Engineer: The target is a DUF6957 domain-containing protein from Shewanella: MTEKLAQQAEITAELFSLEGIPTAYGCRMDDIEQMKLHCKSIQPFKAWCVVSEWIIWIIDVPQGTPGTHPIKELVLANHIIEDGQGRFPSGGWVRTTMVIHTHHNCIFETNNTFYILVGSGNSKRLSLNEFGQKIKLFSQIY

The starting binder is a nanobody: EVQLVESGGGVVQPGGSLRLSCVASRITYIIRFTAWYRQTPGNQRDWLATIIAGNRAFYADSVKGRFTVSRDNAKNTVYLQMNSLRPEDTALYYCRDLGYNYWGQGTLVTVSS

The two are predicted to dock like this:
Amino acid sequence: MTEKLAQQAEITAELFSLEGIPTAYGCRMDDIEQMKLHCKSIQPFKAWCVVSEWIIWIIDVPQGTPGTHPIKELVLANHIIEDGQGRFPSGGWVRTTMVIHTHHNCIFETNNTFYILVGSGNSKRLSLNEFGQKIKLFSQIY
Amino acid sequence: EVQLVESGGGVVQPGGSLRLSCVASRITYIIRFTAWYRQTPGNQRDWLATIIAGNRAFYADSVKGRFTVSRDNAKNTVYLQMNSLRPEDTALYYCRDLGYNYWGQGTLVTVSS
């Protein structure tokens, strides 16, 4: 029991690590309202969520897997600044579903949400196996 | 580049209380997910408590019920409230930022009569 609780802190650090390779993505705080307007111009009824302290997970799918749509990117953010539809509490964290489009160097669109990434952040490449292991750990602890 | 800074350590009698603080060396760095550890002479660093989003906290059995980790968002500070202190709680106490794995230099807590 005690060893598993001690491992939980290490697993938490691994799952929520922001360490990686710096990206050029992100907007300034002053740009948030403009980015909200861009989201509305793309699809006026899709939800938006403003986040900070984020990392982009880039998942490598092995080549030669015909008919598979590889998981390429998703975002983990340790801080939600504001969710436009109130679905996520401020001060929480989020792990997105697959990113399908990016806009204006800071809007990461999933099927149901535009995520507006504020500030600078990193990316990290994961193998499909590494991604699967992290998802399993998320479900066991969070 | 960023370092965490612990404070609030000192000498206290058994049964006493102390509150440790953890801040970042840079005012622009926001401390969010934080863990507390302690280290006694001749031993490895022991995990004590972790706080994450939503004020969800986890504790080692050895301190559960006596120690409380908390965060003050306005002050960008994480605290470790230590109650019912015992001589075996004497140690160097560290905070660790889980986002970028930053550590502090530690603050010494001595519990003796």

How does it sit?

Analyst: The structures and outcomes here are all computed, with no measured affinity behind them. Numbering is sequential along each chain, not by an antibody scheme.

In CDR3, Arg96 forms a salt bridge with target Glu10, Leu98 rests on target Thr12 and Ala13, and Gly99 and Tyr100 meet the target's Leu18 loop. Framework Tyr37 hydrogen-bonds to that same Glu10, while Trp47 covers nearby helical residues. In CDR1, Arg32 pairs with target Glu53, and Phe33 lies against target Phe16 and Trp93.

Engineer: What does p.Leu98Phe do in CDR3?

Analyst: Predicted affinity is higher, and this mutant becomes the working design. Phe98 keeps target Thr12 and Ala13 and adds Ala9, so a broad ring seems to suit these small helical side chains. Binder Trp47 and Asp61 also pick up target Thr2.

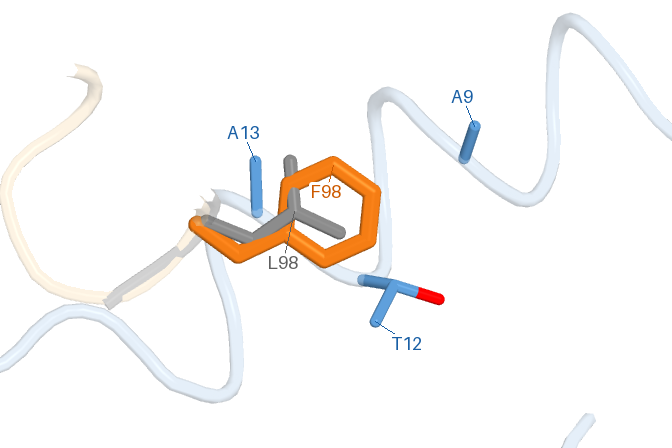
The p.Leu98Phe swap, with the old side chain gray, the new one orange, and target Ala9, Thr12 and Ala13 blue. These views use one predicted model apiece and draw its polar contacts as dashes; a bond that most other predictions lack is treated as absent in the text.

Engineer: And p.Tyr100Ser, in the same loop?

Analyst: Predicted binding is much weaker. In the working design, Tyr100 lies across target Leu18 and Glu19 and hydrogen-bonds to the Leu18 backbone and Asn122. Serine only grazes Glu19, probably for lack of reach, and binder Ile30, Trp47 and Phe98 lose some packing too.

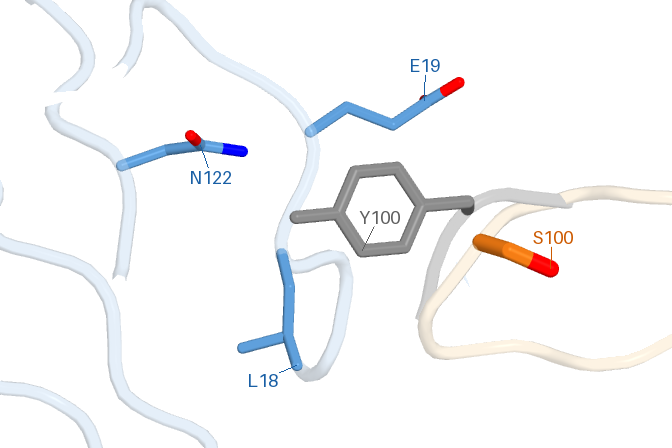
The p.Tyr100Ser swap beside target Leu18, Glu19 and Asn122.

Engineer: What about p.Phe33Leu + p.Ala53Ile + p.Tyr100Asn?

Analyst: That is computed to be strongly unfavorable. It removes two interface rings and enlarges CDR2's Ala53, which sits against target Gly92. Lost packing or crowding could be responsible, but the mutant cannot be placed reliably, and no single swap can be blamed.

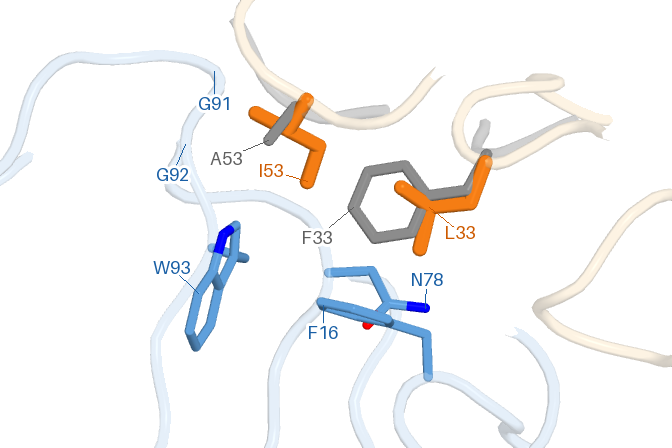
The p.Phe33Leu + p.Ala53Ile swaps near target Phe16, Gly92 and Trp93.

Engineer: How does p.Tyr100Leu fare?

Analyst: It is expected to hurt. Leucine still covers target Leu18 and Glu19 but cannot make tyrosine's hydrogen bonds, and binder Phe98 slips off target Ala9. Hydrophobic bulk apparently replaces only part of what tyrosine offers.

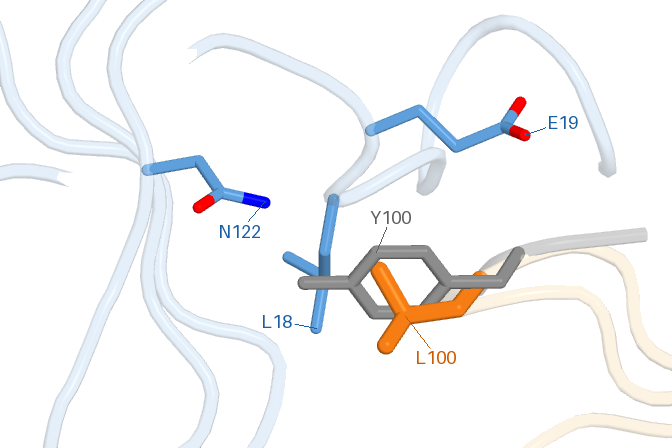
The p.Tyr100Leu swap with target Leu18, Glu19 and Asn122.

Engineer: And p.Tyr100Gln?

Analyst: Predicted affinity is lower. Glutamine can form hydrogen bonds, yet it merely brushes target Leu18, Glu19 and Asn122, suggesting that a flexible polar chain cannot stand in for the ring. Binder Phe58 gains target Tyr142, while binder Ile30 and Trp47 lose contacts.

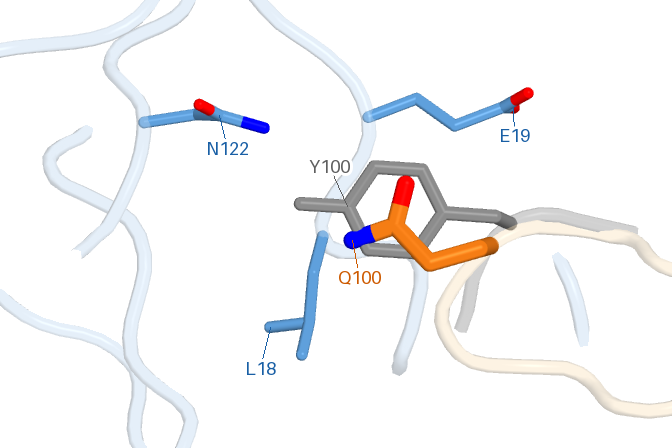
Target Leu18, Glu19 and Asn122 around p.Tyr100Gln.

Engineer: What happens with p.Gly54Ser + p.Arg56Ile + p.Gly99Asp?

Analyst: Predicted binding is weaker, and the nanobody sits differently. In CDR2, Gly54 and Arg56 have only marginal contacts beforehand; afterward Ser54 has no stable partner and Ile56 meets target Val61 and Leu128. Position 99 trades its backbone hydrogen bond with target Leu18 for bonds to target Thr97, Thr110 and Tyr115. Which swap drives the move is unclear.

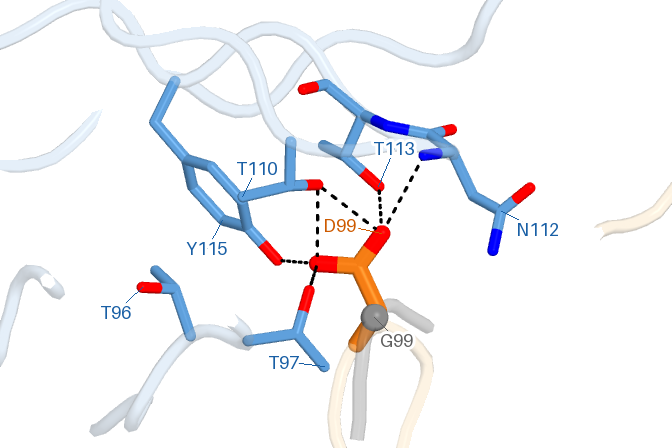
The p.Gly99Asp swap near target Thr97, Thr110 and Tyr115, with the old binder laid onto the new pose.

Engineer: What about p.Tyr100Asp?

Analyst: It is expected to hurt badly, and no dependable binding arrangement emerges. Aspartate removes the ring and would bring a negative charge near target Glu19, so lost packing and repulsion are plausible causes.

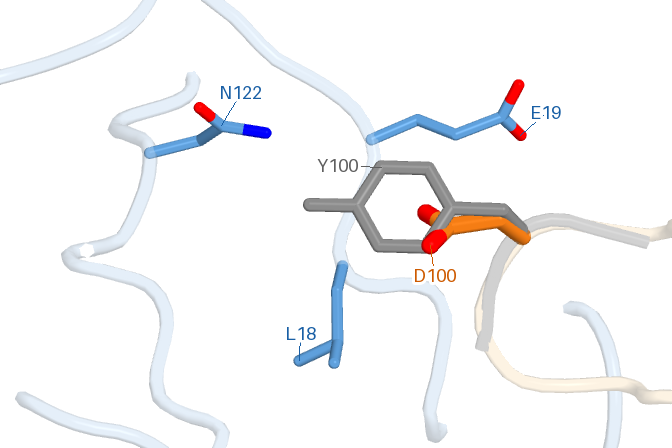
The p.Tyr100Asp mutant laid onto the earlier pose, beside target Leu18, Glu19 and Asn122.

Engineer: How does p.Arg96Lys do in CDR3?

Analyst: Predicted affinity is far lower. Lysine keeps the charge but loses the salt bridge to target Glu10, and binder Tyr37 loses its hydrogen bond there too. New bonds from binder Arg56 and Asn101 to target Ile141 and Glu19, respectively, do not compensate. The site probably depends on arginine's reach and flat, branched tip.

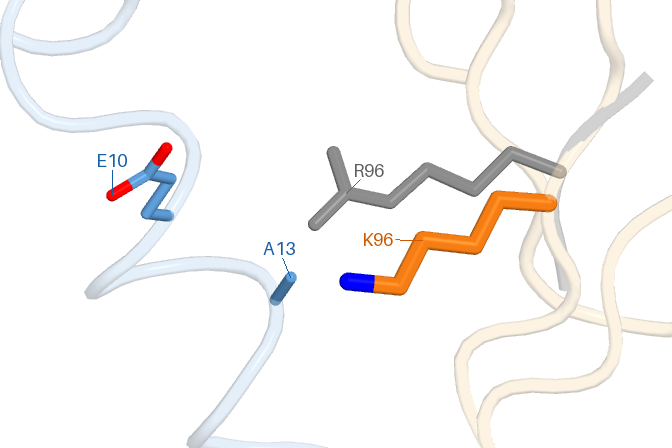
The p.Arg96Lys swap with target Glu10 and Ala13.

Engineer: And p.Ile52Glu + p.Ala57Thr + p.Gly99Ser?

Analyst: The combination is computed to be favorable, and all three swaps join the working design. In CDR2, Glu52 keeps the packing against target Tyr142 and adds a hydrogen bond, while position 57 still has no lasting contact. Ser99 retains the backbone bond to target Leu18, nestles against it, and bonds to target Asn78. Binder Phe33 also gains target Thr12. The added polar contacts may explain the result, but no swap is assessed alone.

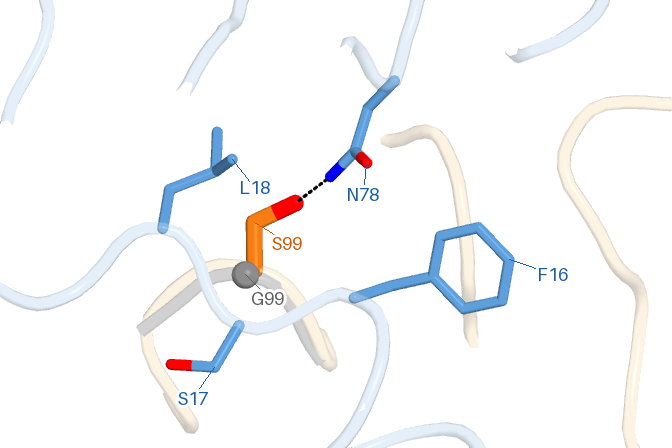
The p.Gly99Ser swap among target Phe16, Ser17, Leu18 and Asn78.

Engineer: What does p.Phe33Ile do in CDR1?

Analyst: Predicted binding is weaker. Phe33 spans target Thr12, Phe16, Asn78 and Trp93, whereas isoleucine holds only Phe16. Binder Arg32 also loses packing with target Glu53. This partly aromatic patch seems to need a wider side chain.

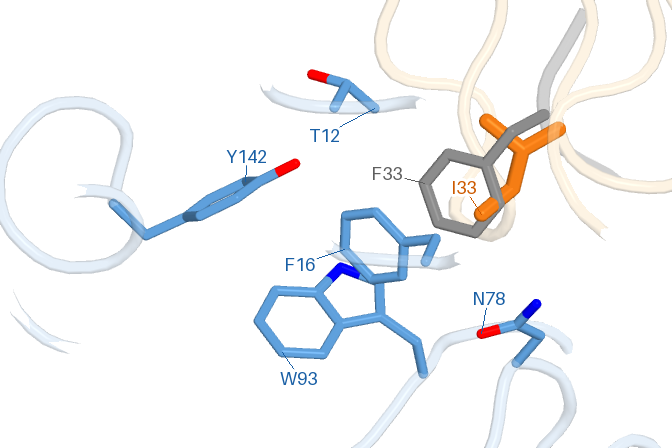
The p.Phe33Ile swap facing target Thr12, Phe16, Asn78 and Trp93.

Engineer: What about p.Phe98Tyr?

Analyst: It is computed to be unfavorable. The ring stays on target Thr12 and Ala13, but packing with Ala9 gives way to a hydrogen bond to its backbone. Binder Phe33 loses target Thr12, and binder Trp47 and Asp61 lose target Thr2. Accommodating the hydroxyl may cost more than its bond returns.

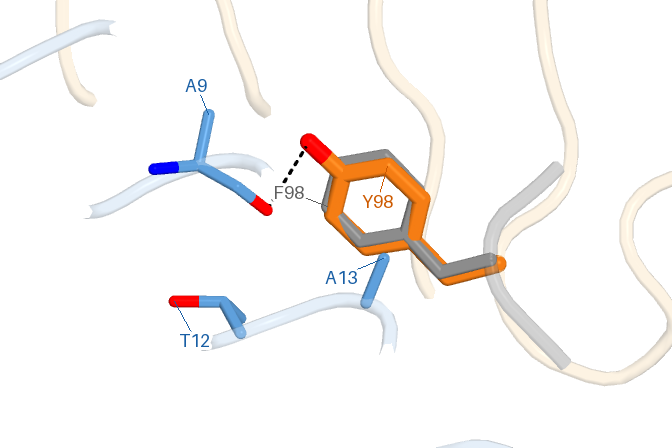
Target Ala9, Thr12 and Ala13 around p.Phe98Tyr.

Engineer: And p.Phe58Val in CDR2?

Analyst: This swap is expected to help, so the working design takes it. Phe58 only skims target Leu5 and Gln8, and valine skims just Leu5. Binder Trp47, Arg56 and Phe98 each lose some packing, so the contacts do not explain the gain.

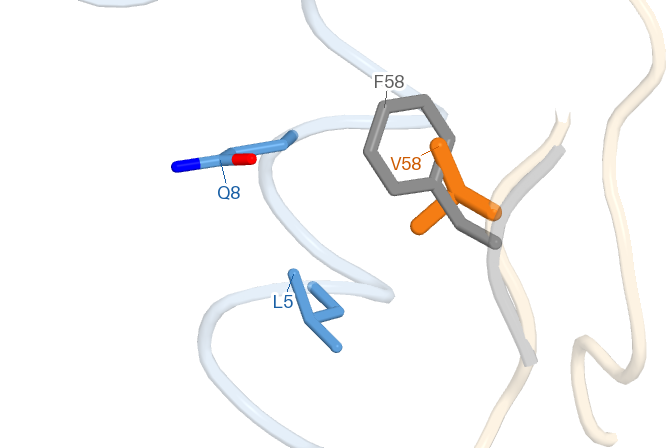
The p.Phe58Val swap near target Leu5 and Gln8.

Engineer: How does p.Thr50Val fare, also in CDR2?

Analyst: Predicted affinity is much lower. Threonine hardly reaches target Ala9, while valine settles against it. Binder Arg56 regains target Tyr142, but binder Phe33 loses target Thr12. These small shifts explain little; the lost hydroxyl might matter within the nanobody.

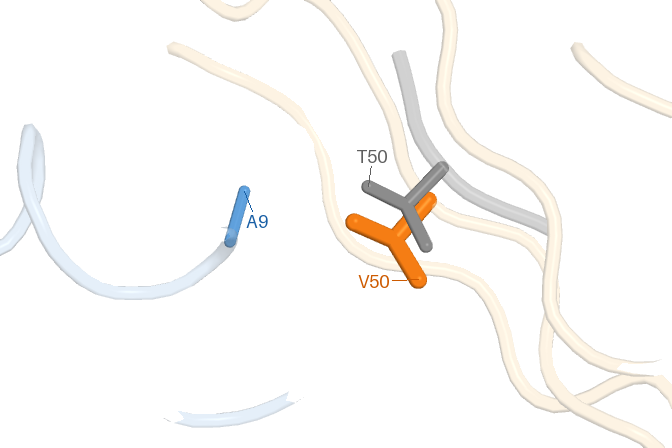
The p.Thr50Val swap beside target Ala9.

Engineer: What happens with p.Phe33Arg?

Analyst: Predicted binding is far weaker. Of the ring's partners, arginine keeps only target Phe16. Binder Glu52 loses packing with target Tyr142, although binder Trp47 and Phe98 recover contacts. Isoleucine keeps the same partner at a smaller cost, which suggests an extra penalty for charge here.

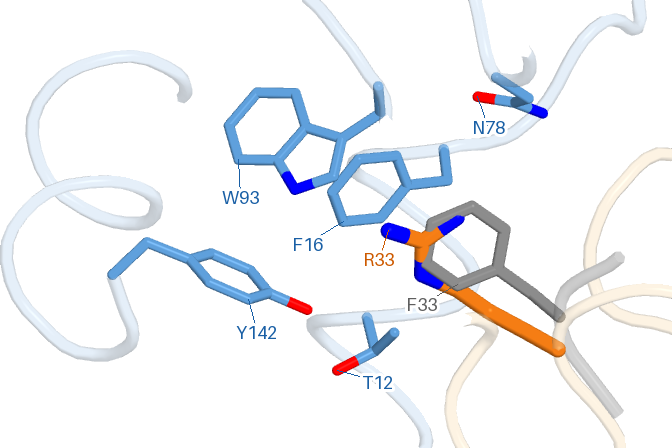
The p.Phe33Arg swap with target Phe16, Trp93 and Tyr142.

Engineer: And p.Arg96Phe?

Analyst: It is computed to be highly unfavorable, with no trustworthy placement on the target. Phenylalanine cannot form arginine's salt bridge, which presumably leaves target Glu10 without its countercharge.

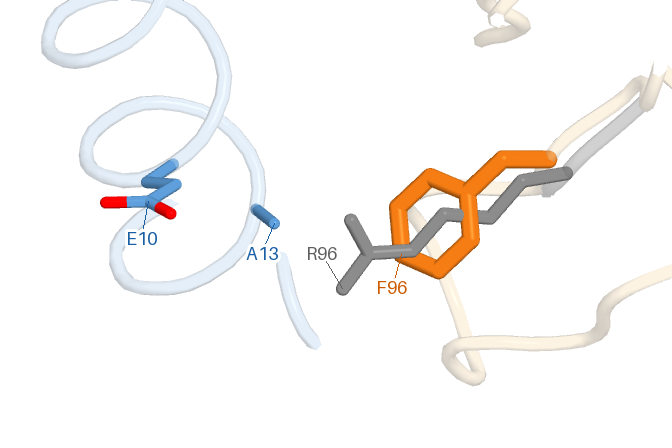
Target Glu10 and Ala13 beside p.Arg96Phe.

Engineer: What about p.Phe33Asp + p.Tyr59Phe + p.Phe98Trp?

Analyst: Together they are expected to hurt greatly, and the binding geometry is uncertain. Aspartate would put charge against target Phe16 and Trp93, and tryptophan might crowd target Thr12 and Ala13. CDR2's Tyr59 has only a faint contact with target Leu5 to lose. The effects cannot be separated.

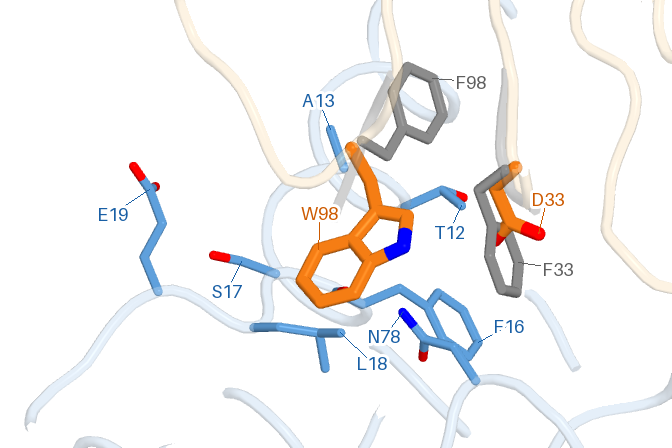
The p.Phe33Asp + p.Phe98Trp swaps laid onto the earlier pose, near target Thr12, Ala13 and Phe16.

Engineer: Which design comes out best?

Analyst: The one carrying p.Ile52Glu + p.Ala57Thr + p.Phe58Val + p.Leu98Phe + p.Gly99Ser, whose predicted binding is much stronger than the starting design's: EVQLVESGGGVVQPGGSLRLSCVASRITYIIRFTAWYRQTPGNQRDWLATIEAGNRTVYADSVKGRFTVSRDNAKNTVYLQMNSLRPEDTALYYCRDFSYNYWGQGTLVTVSS

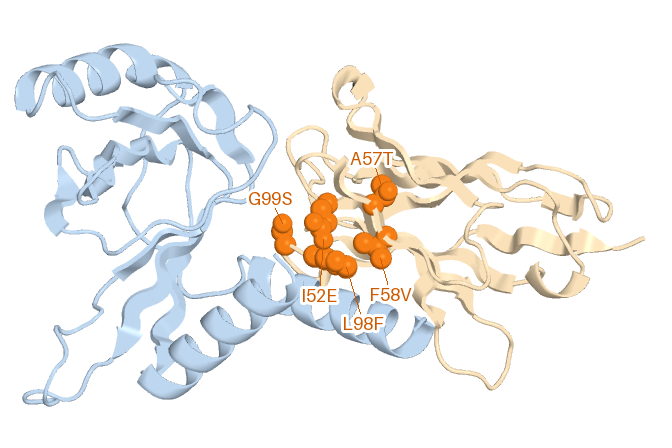
The whole final complex, with the target pale blue, the binder pale orange, and side chains that differ from the start as orange spheres.

Engineer: So what does this target want from a binder?

Analyst: The predictions favor three binder rings: Phe33 on the target's Phe16 and Trp93 patch, Phe98 on its helix, and Tyr100 along its Leu18 loop. They also favor arginine at 96, opposite target Glu10. Binder Arg32, Tyr37, Trp47 and Asp61 supply further contacts, though none is varied.

Around these, the favored design has hydrogen-bonding Glu52 and Ser99, supported only as a set with Thr57, along with compact valine at 58 and the original threonine at 50. The predictions argue against replacing the rings at 33 and 100, especially with charge, against a hydroxyl on the ring at 98, and against treating lysine at 96 or valine at 50 as harmless look-alikes.